# Substitutions in a minibinder against protein N-terminal glutamine amidohydrolase

The target is protein N-terminal glutamine amidohydrolase from Agaricomycetidae.

Target sequence: MMLPPSCPISTYTSCYCEENIYLLAQQFSGDPKIVEAWDIFVVFISNNTKTVALWNQKLAHEPSRPVVWDYHVLLVLRPHSFAIQAHPAPINIITSSKAPSYGQNTTWAYDFDTQLDLPCTLEEYLNKTFMDVDPRFQSLFRVIPGNVFLDNFASDRSHMLLAFDNSIGGPLQYSSPPPLYAPICGAVAAKRGITHNLMSSFVSMDQNEESYGIVLDRQALYWWIDDGSTGKV

Starting binder sequence: MSKFRYVANGVYFSAEISDEDPDEFFLTADNEGSYESKEEANELVAKFLDKNGIDYETNDDGNLVFSITDEQFVDLRESLRARL

Predicted structure:
Amino acid sequence: MMLPPSCPISTYTSCYCEENIYLLAQQFSGDPKIVEAWDIFVVFISNNTKTVALWNQKLAHEPSRPVVWDYHVLLVLRPHSFAIQAHPAPINIITSSKAPSYGQNTTWAYDFDTQLDLPCTLEEYLNKTFMDVDPRFQSLFRVIPGNVFLDNFASDRSHMLLAFDNSIGGPLQYSSPPPLYAPICGAVAAKRGITHNLMSSFVSMDQNEESYGIVLDRQALYWWIDDGSTGKV
Amino acid sequence: MSKFRYVANGVYFSAEISDEDPDEFFLTADNEGSYESKEEANELVAKFLDKNGIDYETNDDGNLVFSITDEQFVDLRESLRARL
């Protein structure tokens, strides 16, 4: 089994999951050993009511209870097709026409807020994080190539500002302290003058000309794991 | 699931689905760790609720208690982002 990289020590800011994953994606994209072996994806989890239920989350009141997020973000590493060619299977291995390639071509999930292992297999992550729930709590998944996310994402953190009158000129107040580093703006977003597209282009599960990647339900995401050899998102 | 923690725009709530109306939630502010005191957390939540026209009470433990629908969750989150 090809093992994924350990999660590196990186800056973590509570309640800024999209920025935490941006930094991780940036770090992985800069490592030739990772890029040679893995395709990097970023996954936004949300729904129309912004009420997605996730189990095995660190913020849960009790281990058996879910956390409901307005949205959540994780990183996924899927085996690169060139990595498969570099490690050919033995000639005399008998393969079934329906056999999954478990153990050598496994997709991995990095969720900083999970109580599961970091990383864990995406299959284990899906099995233990999402349960059969009322449709209003069910999750959709926007799957985005890592380079597309890094180039096009921008946040000025305005979604975290408390919206009240500041006529006295007091300091800006955030609902949770923002990261100390400057607001993120990908290179393509910067060229387009975009400073904030988090909600419209990434968190929204609608697909339109301003959105990126593909939107899947949980069953389609399981199938997406198996379709990795086709090179599709 | 009838009880959960709801997290939106960095604001934390303890939530319970109403037994009488499954589309209604009872929320209690629980922004522990984001602020130095419960009073500061309550002031944040009260400003949020006032801006959005949501009535609330203070229970015996000093926590704000209010009810909100699924649709109001979306509206409240959008109002917090209404800078642009």
């Amino acid at each position: 089994m090809m093992l994924p990289p350990s999660c590196p020590i990186s800056t973590y800011t509570s309640c800024y999951c999209e920025e935490n994953i941006y930094l991780l994606a940036q770090q992985f994209s800069g490592d030739p050993k990772i890029v040679e072996a893995w395709d990097i994806f970023v996954v936004f989890i949300s729904n129309n009511t912004k009420t997605v239920a996730l189990w095995n989350q660190k913020l849960a009141h009790e281990p058996s209870r879910p956390v409901v997020w307005d949205y959540h973000v994780l990183l996924v590493l899927r085996p690169h097709s060139f990595a498969i060619q570099a490690h050919p299977a033995p000639i005399n291995i008998i393969t079934s026409s329906k056999a999954p390639s478990y153990g050598q071509n496994t997709t991995w999930a990095y969720d900083f807020d999970t109580q599961l292992d970091l990383p864990c297999t995406l299959e284990e992550y899906l099995n233990k994080t999402f349960m059969d729930v009322d449709p209003r709590f069910q999750s959709l998944f926007r799957v985005i190539p890592g380079n597309v996310f890094l180039d096009n994402f921008a946040s000025d953190r305005s979604h975290m500002l408390l919206a009240f009158d500041n006529s006295i000129g007091g300091p800006l107040q955030y609902s949770s302290p923002p990261p100390l580093y400057a607001p993120i703006c990908g290179a393509v977003a910067a060229k387009r003058g975009i400073t904030h597209n988090l909600m419209s282009s990434f968190v929204s599960m609608d697909q339109n000309e301003e959105s990126y990647g593909i939107v899947l339900d949980r069953q389609a995401l399981y199938w997406w794991i198996d379709d990795g050899s086709t090179g599709k998102v | 699931m009838s009880k959960f923690r709801y997290v939106a725009n960095g604001v934390y709530f303890s939530a319970e689905i109403s037994d009488e109306d499954p589309d209604e939630f009872f929320l209690t502010a629980d922004n522990e760790g984001s602020y130095e005191s419960k009073e500061e957390a309550n002031e944040l939540v009260a400003k949020f609720l006032d801006k959005n026209g949501i009535d609330y009470e203070t229970n015996d433990d000093g926590n704000l208690v209010f009810s909100i629908t699924d649709e109001q969750f979306v509206d409240l989150r959008e109002s917090l982002r209404a800078r642009l």

All structures and outcomes here are computed predictions, with no binding measurements behind them.

## The second strand and the helices

Problem: What happens when the binder takes S14D in its second strand and F73M in its second helix?

Solution: The variant is a better predicted binder and becomes the parent. D14 keeps serine's hydrogen bond to target H61 and also packs against it, while M73 gives up phenylalanine's contact with target T51. A carboxylate may suit the histidine better, but neither substitution is tested alone.

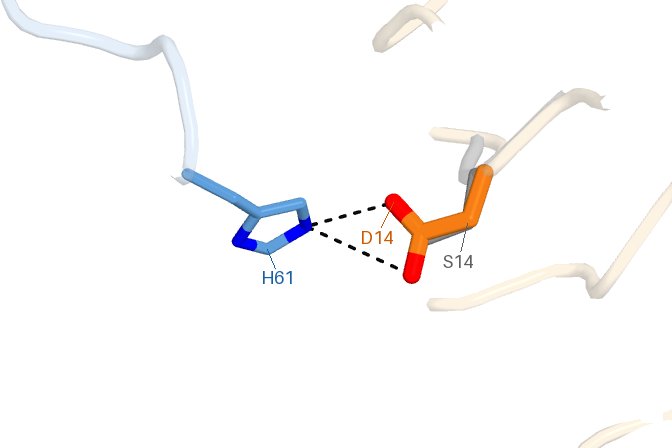
S14D beside target H61, with the old side chain in gray, the new one in orange and the target in blue. In every panel, a dashed line is a polar contact in that particular model; the text goes by what most predictions agree on, which may be fewer bonds.

Problem: Can isoleucine replace leucine in the binder's first helix, as L44I?

Solution: L44I is predicted to destabilize the complex and is dropped. Leucine lies against target L162, A163 and F164, whereas isoleucine meets L162 and S175. Branching next to the backbone may make it harder to reach F164.

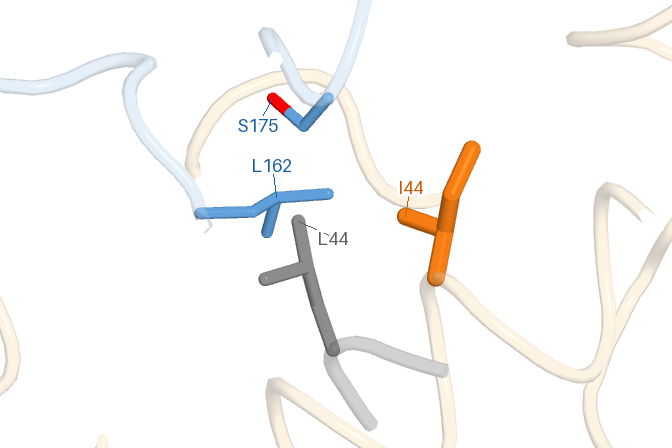
L44I near target L162 and S175, with the old binder overlaid on the new pose.

## The first strand and its adjoining loop

Problem: How does the binder's first strand respond to F4W with Y6Q?

Solution: This variant is far inferior by the score, so the parent stays. W4 retains the contacts with target P66, V68 and F137, but Q6 keeps only target V68, losing T51. Binder I17 and F25 also leave target F137. The larger ring at 4 may crowd its neighbors, or the missing ring at 6 may matter more.

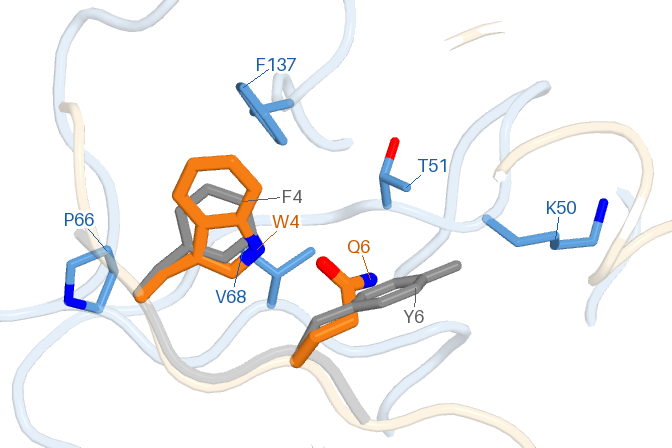
F4W and Y6Q among target K50, T51, P66, V68 and F137.

Problem: What about N9D in the binder's next loop, together with L84N at its C terminus?

Solution: The pair gives a poorer predicted binder and is set aside. Position 9 keeps its backbone hydrogen bond to target S175 and adds one to target D70, but now places a negative charge beside that aspartate. N84 loses a glancing contact with target L161. Charge repulsion is a plausible cause, though not an isolated one.

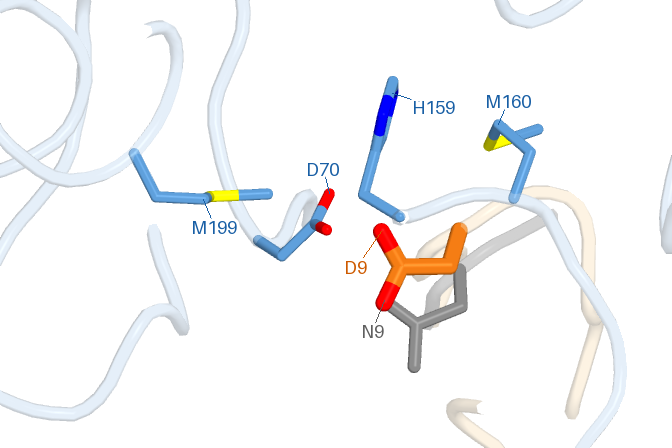
N9D with target D70, H159, M160 and M199.

## Around target L162

Problem: Does a single methyl group matter, as in A41G in the binder's first helix?

Solution: A41G is inferior by the score, and alanine stays. A faint contact with target L162 disappears, as does the backbone hydrogen bond between binder L80 and target A163. Glycine's flexibility may loosen the helix.

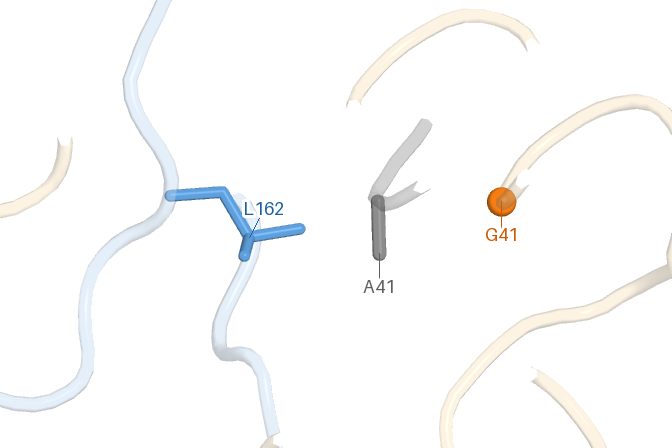
A41G beside target L162.

Problem: What follows from E36L, in the binder loop before that helix?

Solution: E36L is predicted to stabilize the complex and is carried forward. Glutamate rests on target P177; leucine instead meets target L162, while binder Y35 takes over at P177. Pairing nonpolar side chains probably helps by shielding them from water.

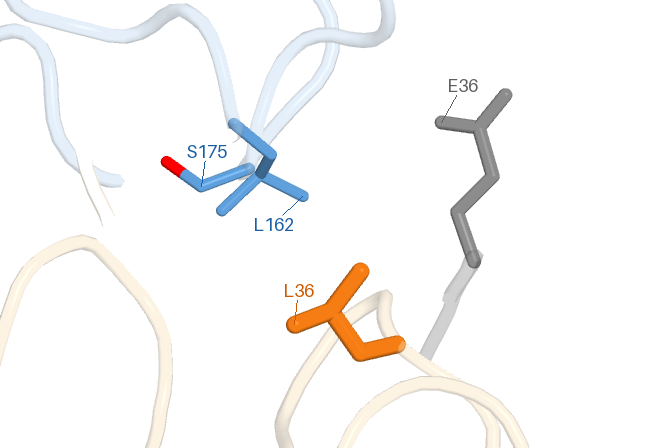
E36L near target L162 and S175, with the old binder superposed on the new pose.

## The strand pairing and its flanks

Problem: What if the binder takes V7D in its first strand, K47R in its first helix, and D70F and M73L in its second?

Solution: The combination is superior by the score and becomes the parent. D7 preserves valine's backbone pairing with target V68 and its contact with W69, adding a hydrogen bond to W69 and packing against L59. R47 trades a salt bridge with target D165 for hydrogen bonds to the backbone of A163 and F164.

Binder position 70 loses its salt bridge to target R136, but the new ring spreads over target T49, T51, R136 and F137. L73 makes no lasting contact, where methionine grazed target T51 and F137. No single substitution can take the credit.

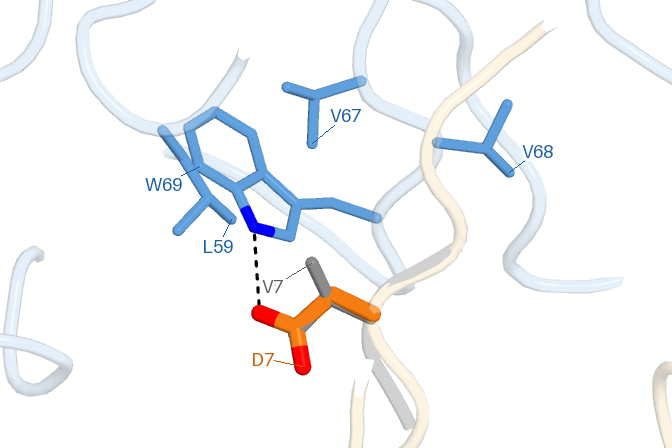
V7D with target L59, V67, V68 and W69.

Problem: Does shortening a side chain in the binder's second strand, I17V, make a difference?

Solution: Predicted binding is essentially unchanged, and the parent stands. Isoleucine only brushes target F137, so losing that contact appears to cost little.

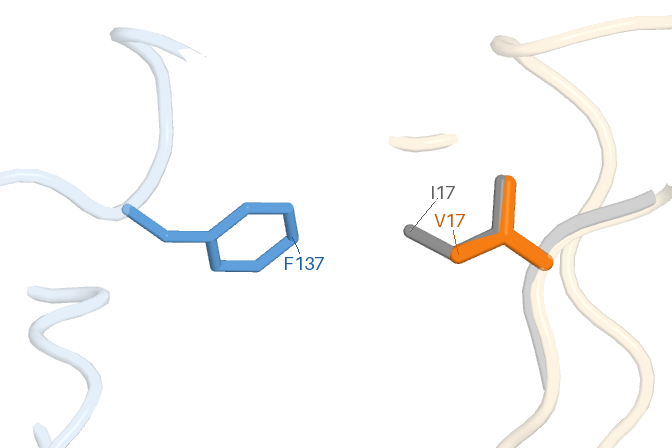
I17V near target F137.

Problem: Can one ring stand in for another in the binder's first strand, with Y6H?

Solution: Histidine makes a poorer predicted binder, so tyrosine remains. Both rings touch target V68, which leaves the result unexplained locally. The cost may lie next door, where binder R5 and D7 lose hydrogen bonds to target L59 and W69, respectively.

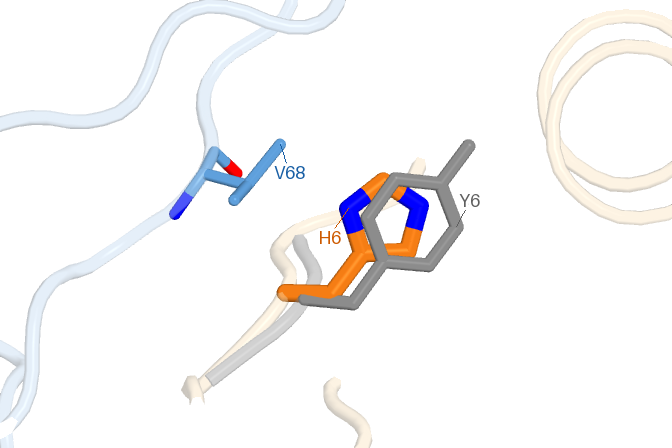
Y6H against target V68.

Problem: How do binder substitutions R5G in the first strand, E40F and R77K in the helices, and R81Y in the tail fare together?

Solution: They are predicted to destabilize the complex and are not kept. G5 still pairs with the backbone of target P66 and V68 but lacks arginine's hold on L59 and H61. F40 adds packing against target L162 while losing a hydrogen bond to Q173.

K77 leaves target K50 and forms a salt bridge with target D70. Y81 exchanges its salt bridge to that aspartate for a hydrogen bond and leaves target H159. Any of the lost arginines could contribute.

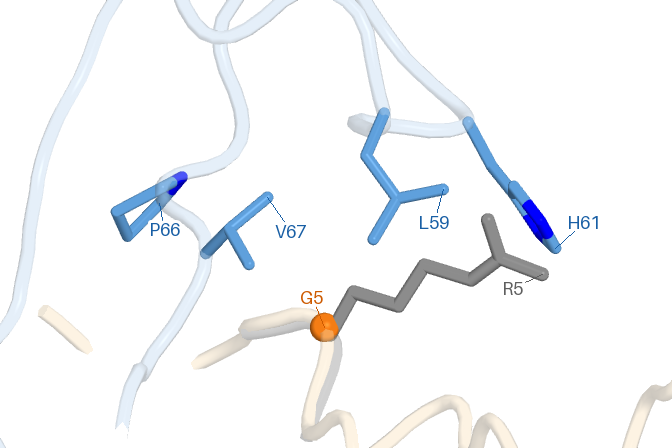
R5G with target L59, H61, P66 and V67.

Problem: And what of F4K and R5V in the binder's first strand, with A41F in its first helix and A82L in its tail?

Solution: The result is a far poorer predicted binder, and it is discarded. The pose shifts: K4 sits by the like-charged target R65, away from phenylalanine's patch of P66, V68 and F137, while V5 moves from target L59 and H61 to V68 and F137. L82 loses alanine's backbone pairing with target L161, and position 41 has no steady contact before or after. Disrupted strand pairing is a likely cause, although the effects are entangled.

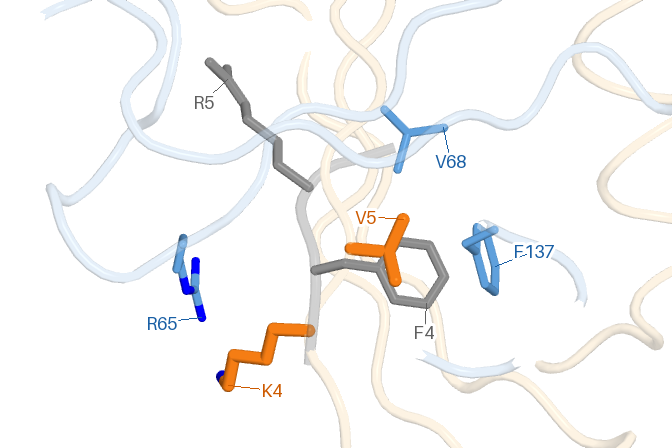
R5V and F4K near target R65, V68 and F137, with the old binder overlaid on the new pose.

## The helix faces and the rim

Problem: Is there room for L44Y on the binder's first helix?

Solution: The variant is level with the parent by the score and is not adopted. Tyrosine, like leucine, contacts target L162 and F164, although binder E40 loses its contacts. Given the isoleucine result, reaching F164 may matter more than size.

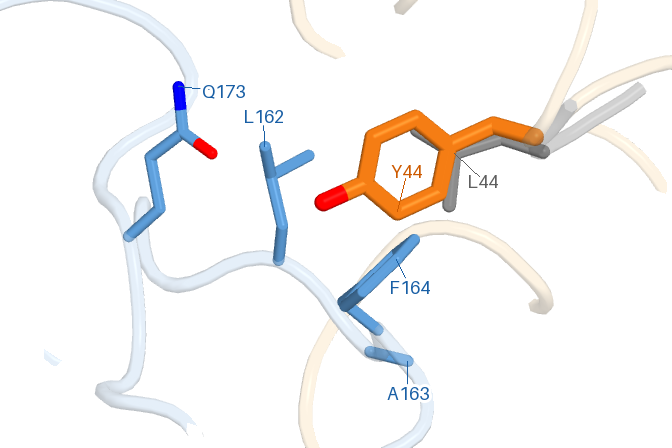
L44Y with target L162, A163, F164 and Q173.

Problem: What does F70L do on the binder's second helix?

Solution: Predicted stability hardly moves, and phenylalanine stays. Leucine keeps target R136 but gives up T49, T51 and F137. The ring's wider reach therefore seems unnecessary for the earlier combination's gain.

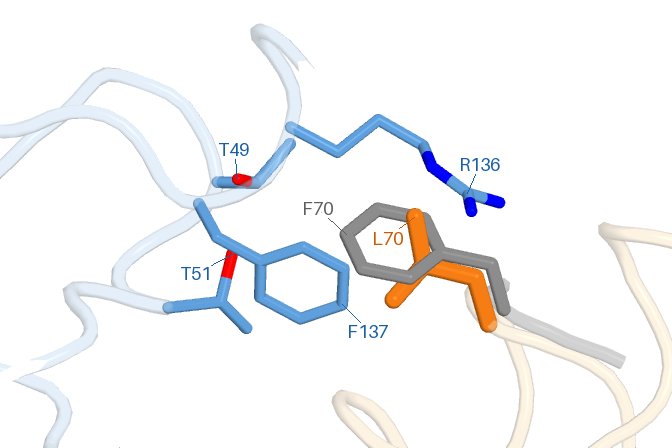
F70L among target T49, T51, R136 and F137.

Problem: Does the binder's loop after the second strand respond to P22Q?

Solution: The substitution is neutral by the score, so proline remains. Either residue hydrogen bonds to target R136 through its backbone, which probably explains the tolerance.

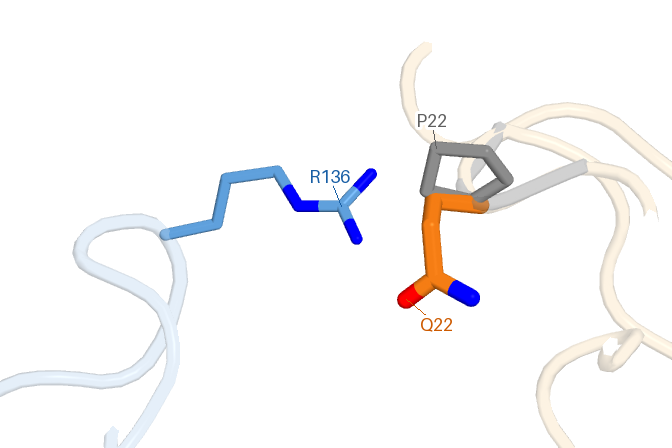
P22Q beside target R136.

Problem: What does a ring at the binder's N terminus, M1Y, bring?

Solution: This is an equally good predicted binder, or nearly so, and the parent is retained. Tyrosine keeps methionine's contacts with target W55, P66 and V133 but not A53 and F137. Partial coverage of this nonpolar patch apparently suffices.

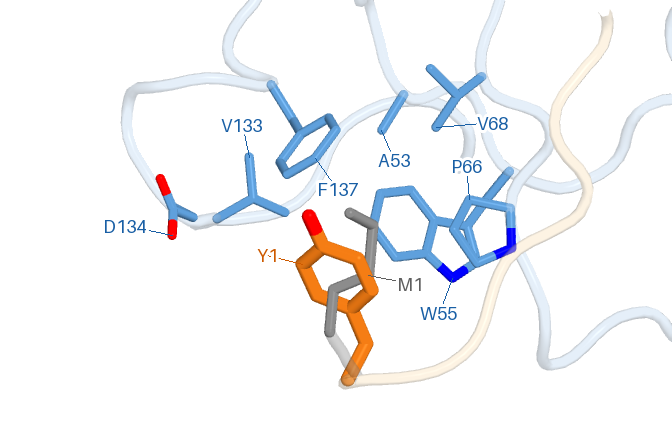
M1Y with target A53, W55, P66, V133 and F137.

Problem: How does the binder fare with D7M and F25S in its strands, E32D in a loop and R81I in its tail?

Solution: The variant is inferior by the score and is left behind. M7 keeps the backbone pairing with target V68 but loses the hydrogen bond to W69. The smaller S25 and D32 no longer reach target F137 and H61, respectively. I81 only skims the surface, without arginine's salt bridge to target D70. These losses cannot be weighed separately.

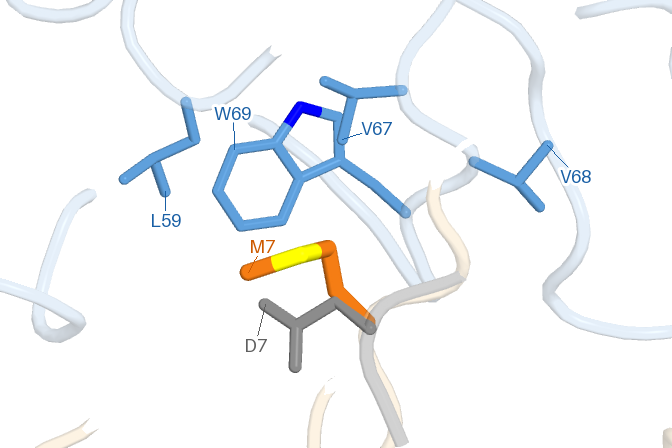
D7M with target L59, V67, V68 and W69.

## The whole interface

The best design is the parent formed by adding V7D, K47R, D70F and M73L. It differs from the start by V7D, S14D, E36L, K47R, D70F and F73L, and is a far better predicted binder, with a confidently modelled interface.

Final binder sequence: MSKFRYDANGVYFDAEISDEDPDEFFLTADNEGSYLSKEEANELVARFLDKNGIDYETNDDGNLVFSITFEQLVDLRESLRARL

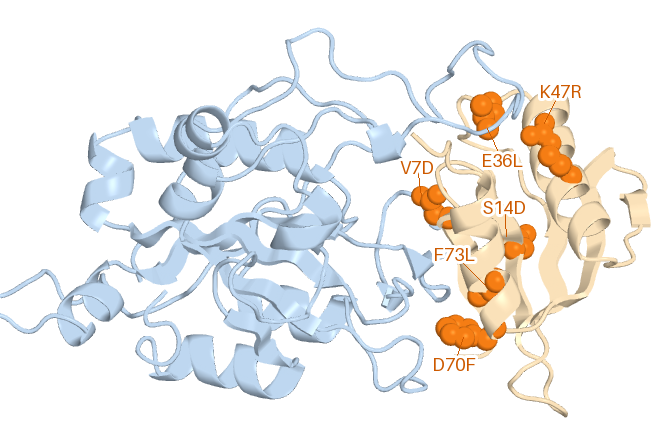
The final complex, with the target pale blue, the binder pale orange and side chains that differ from the start as orange spheres.

The predictions favor a binder strand paired with the backbone of target P66 and V68. Along it, they favor F4 on the nonpolar patch around target F137, R5 reaching target L59 and H61, tyrosine at 6, and a hydrogen bond acceptor at 7 for target W69. Of these, only position 6 is tested alone.

Against target L162 and F164, they favor hydrophobic side chains: leucine at binder position 36 and leucine or tyrosine at 44, with alanine rather than glycine at 41. Grouped substitutions lend weaker support to binder D14 near target H61 and R65, and to arginines at 47, 77 and 81 that bond to the target backbone. Binder positions 1, 17, 22 and 70 tolerate the single substitutions tried.

The predictions disfavor isoleucine at binder position 44 and histidine at 6. With less certainty, they also argue against stripping the large side chains from the first strand, or placing like charges beside target R65 and D70.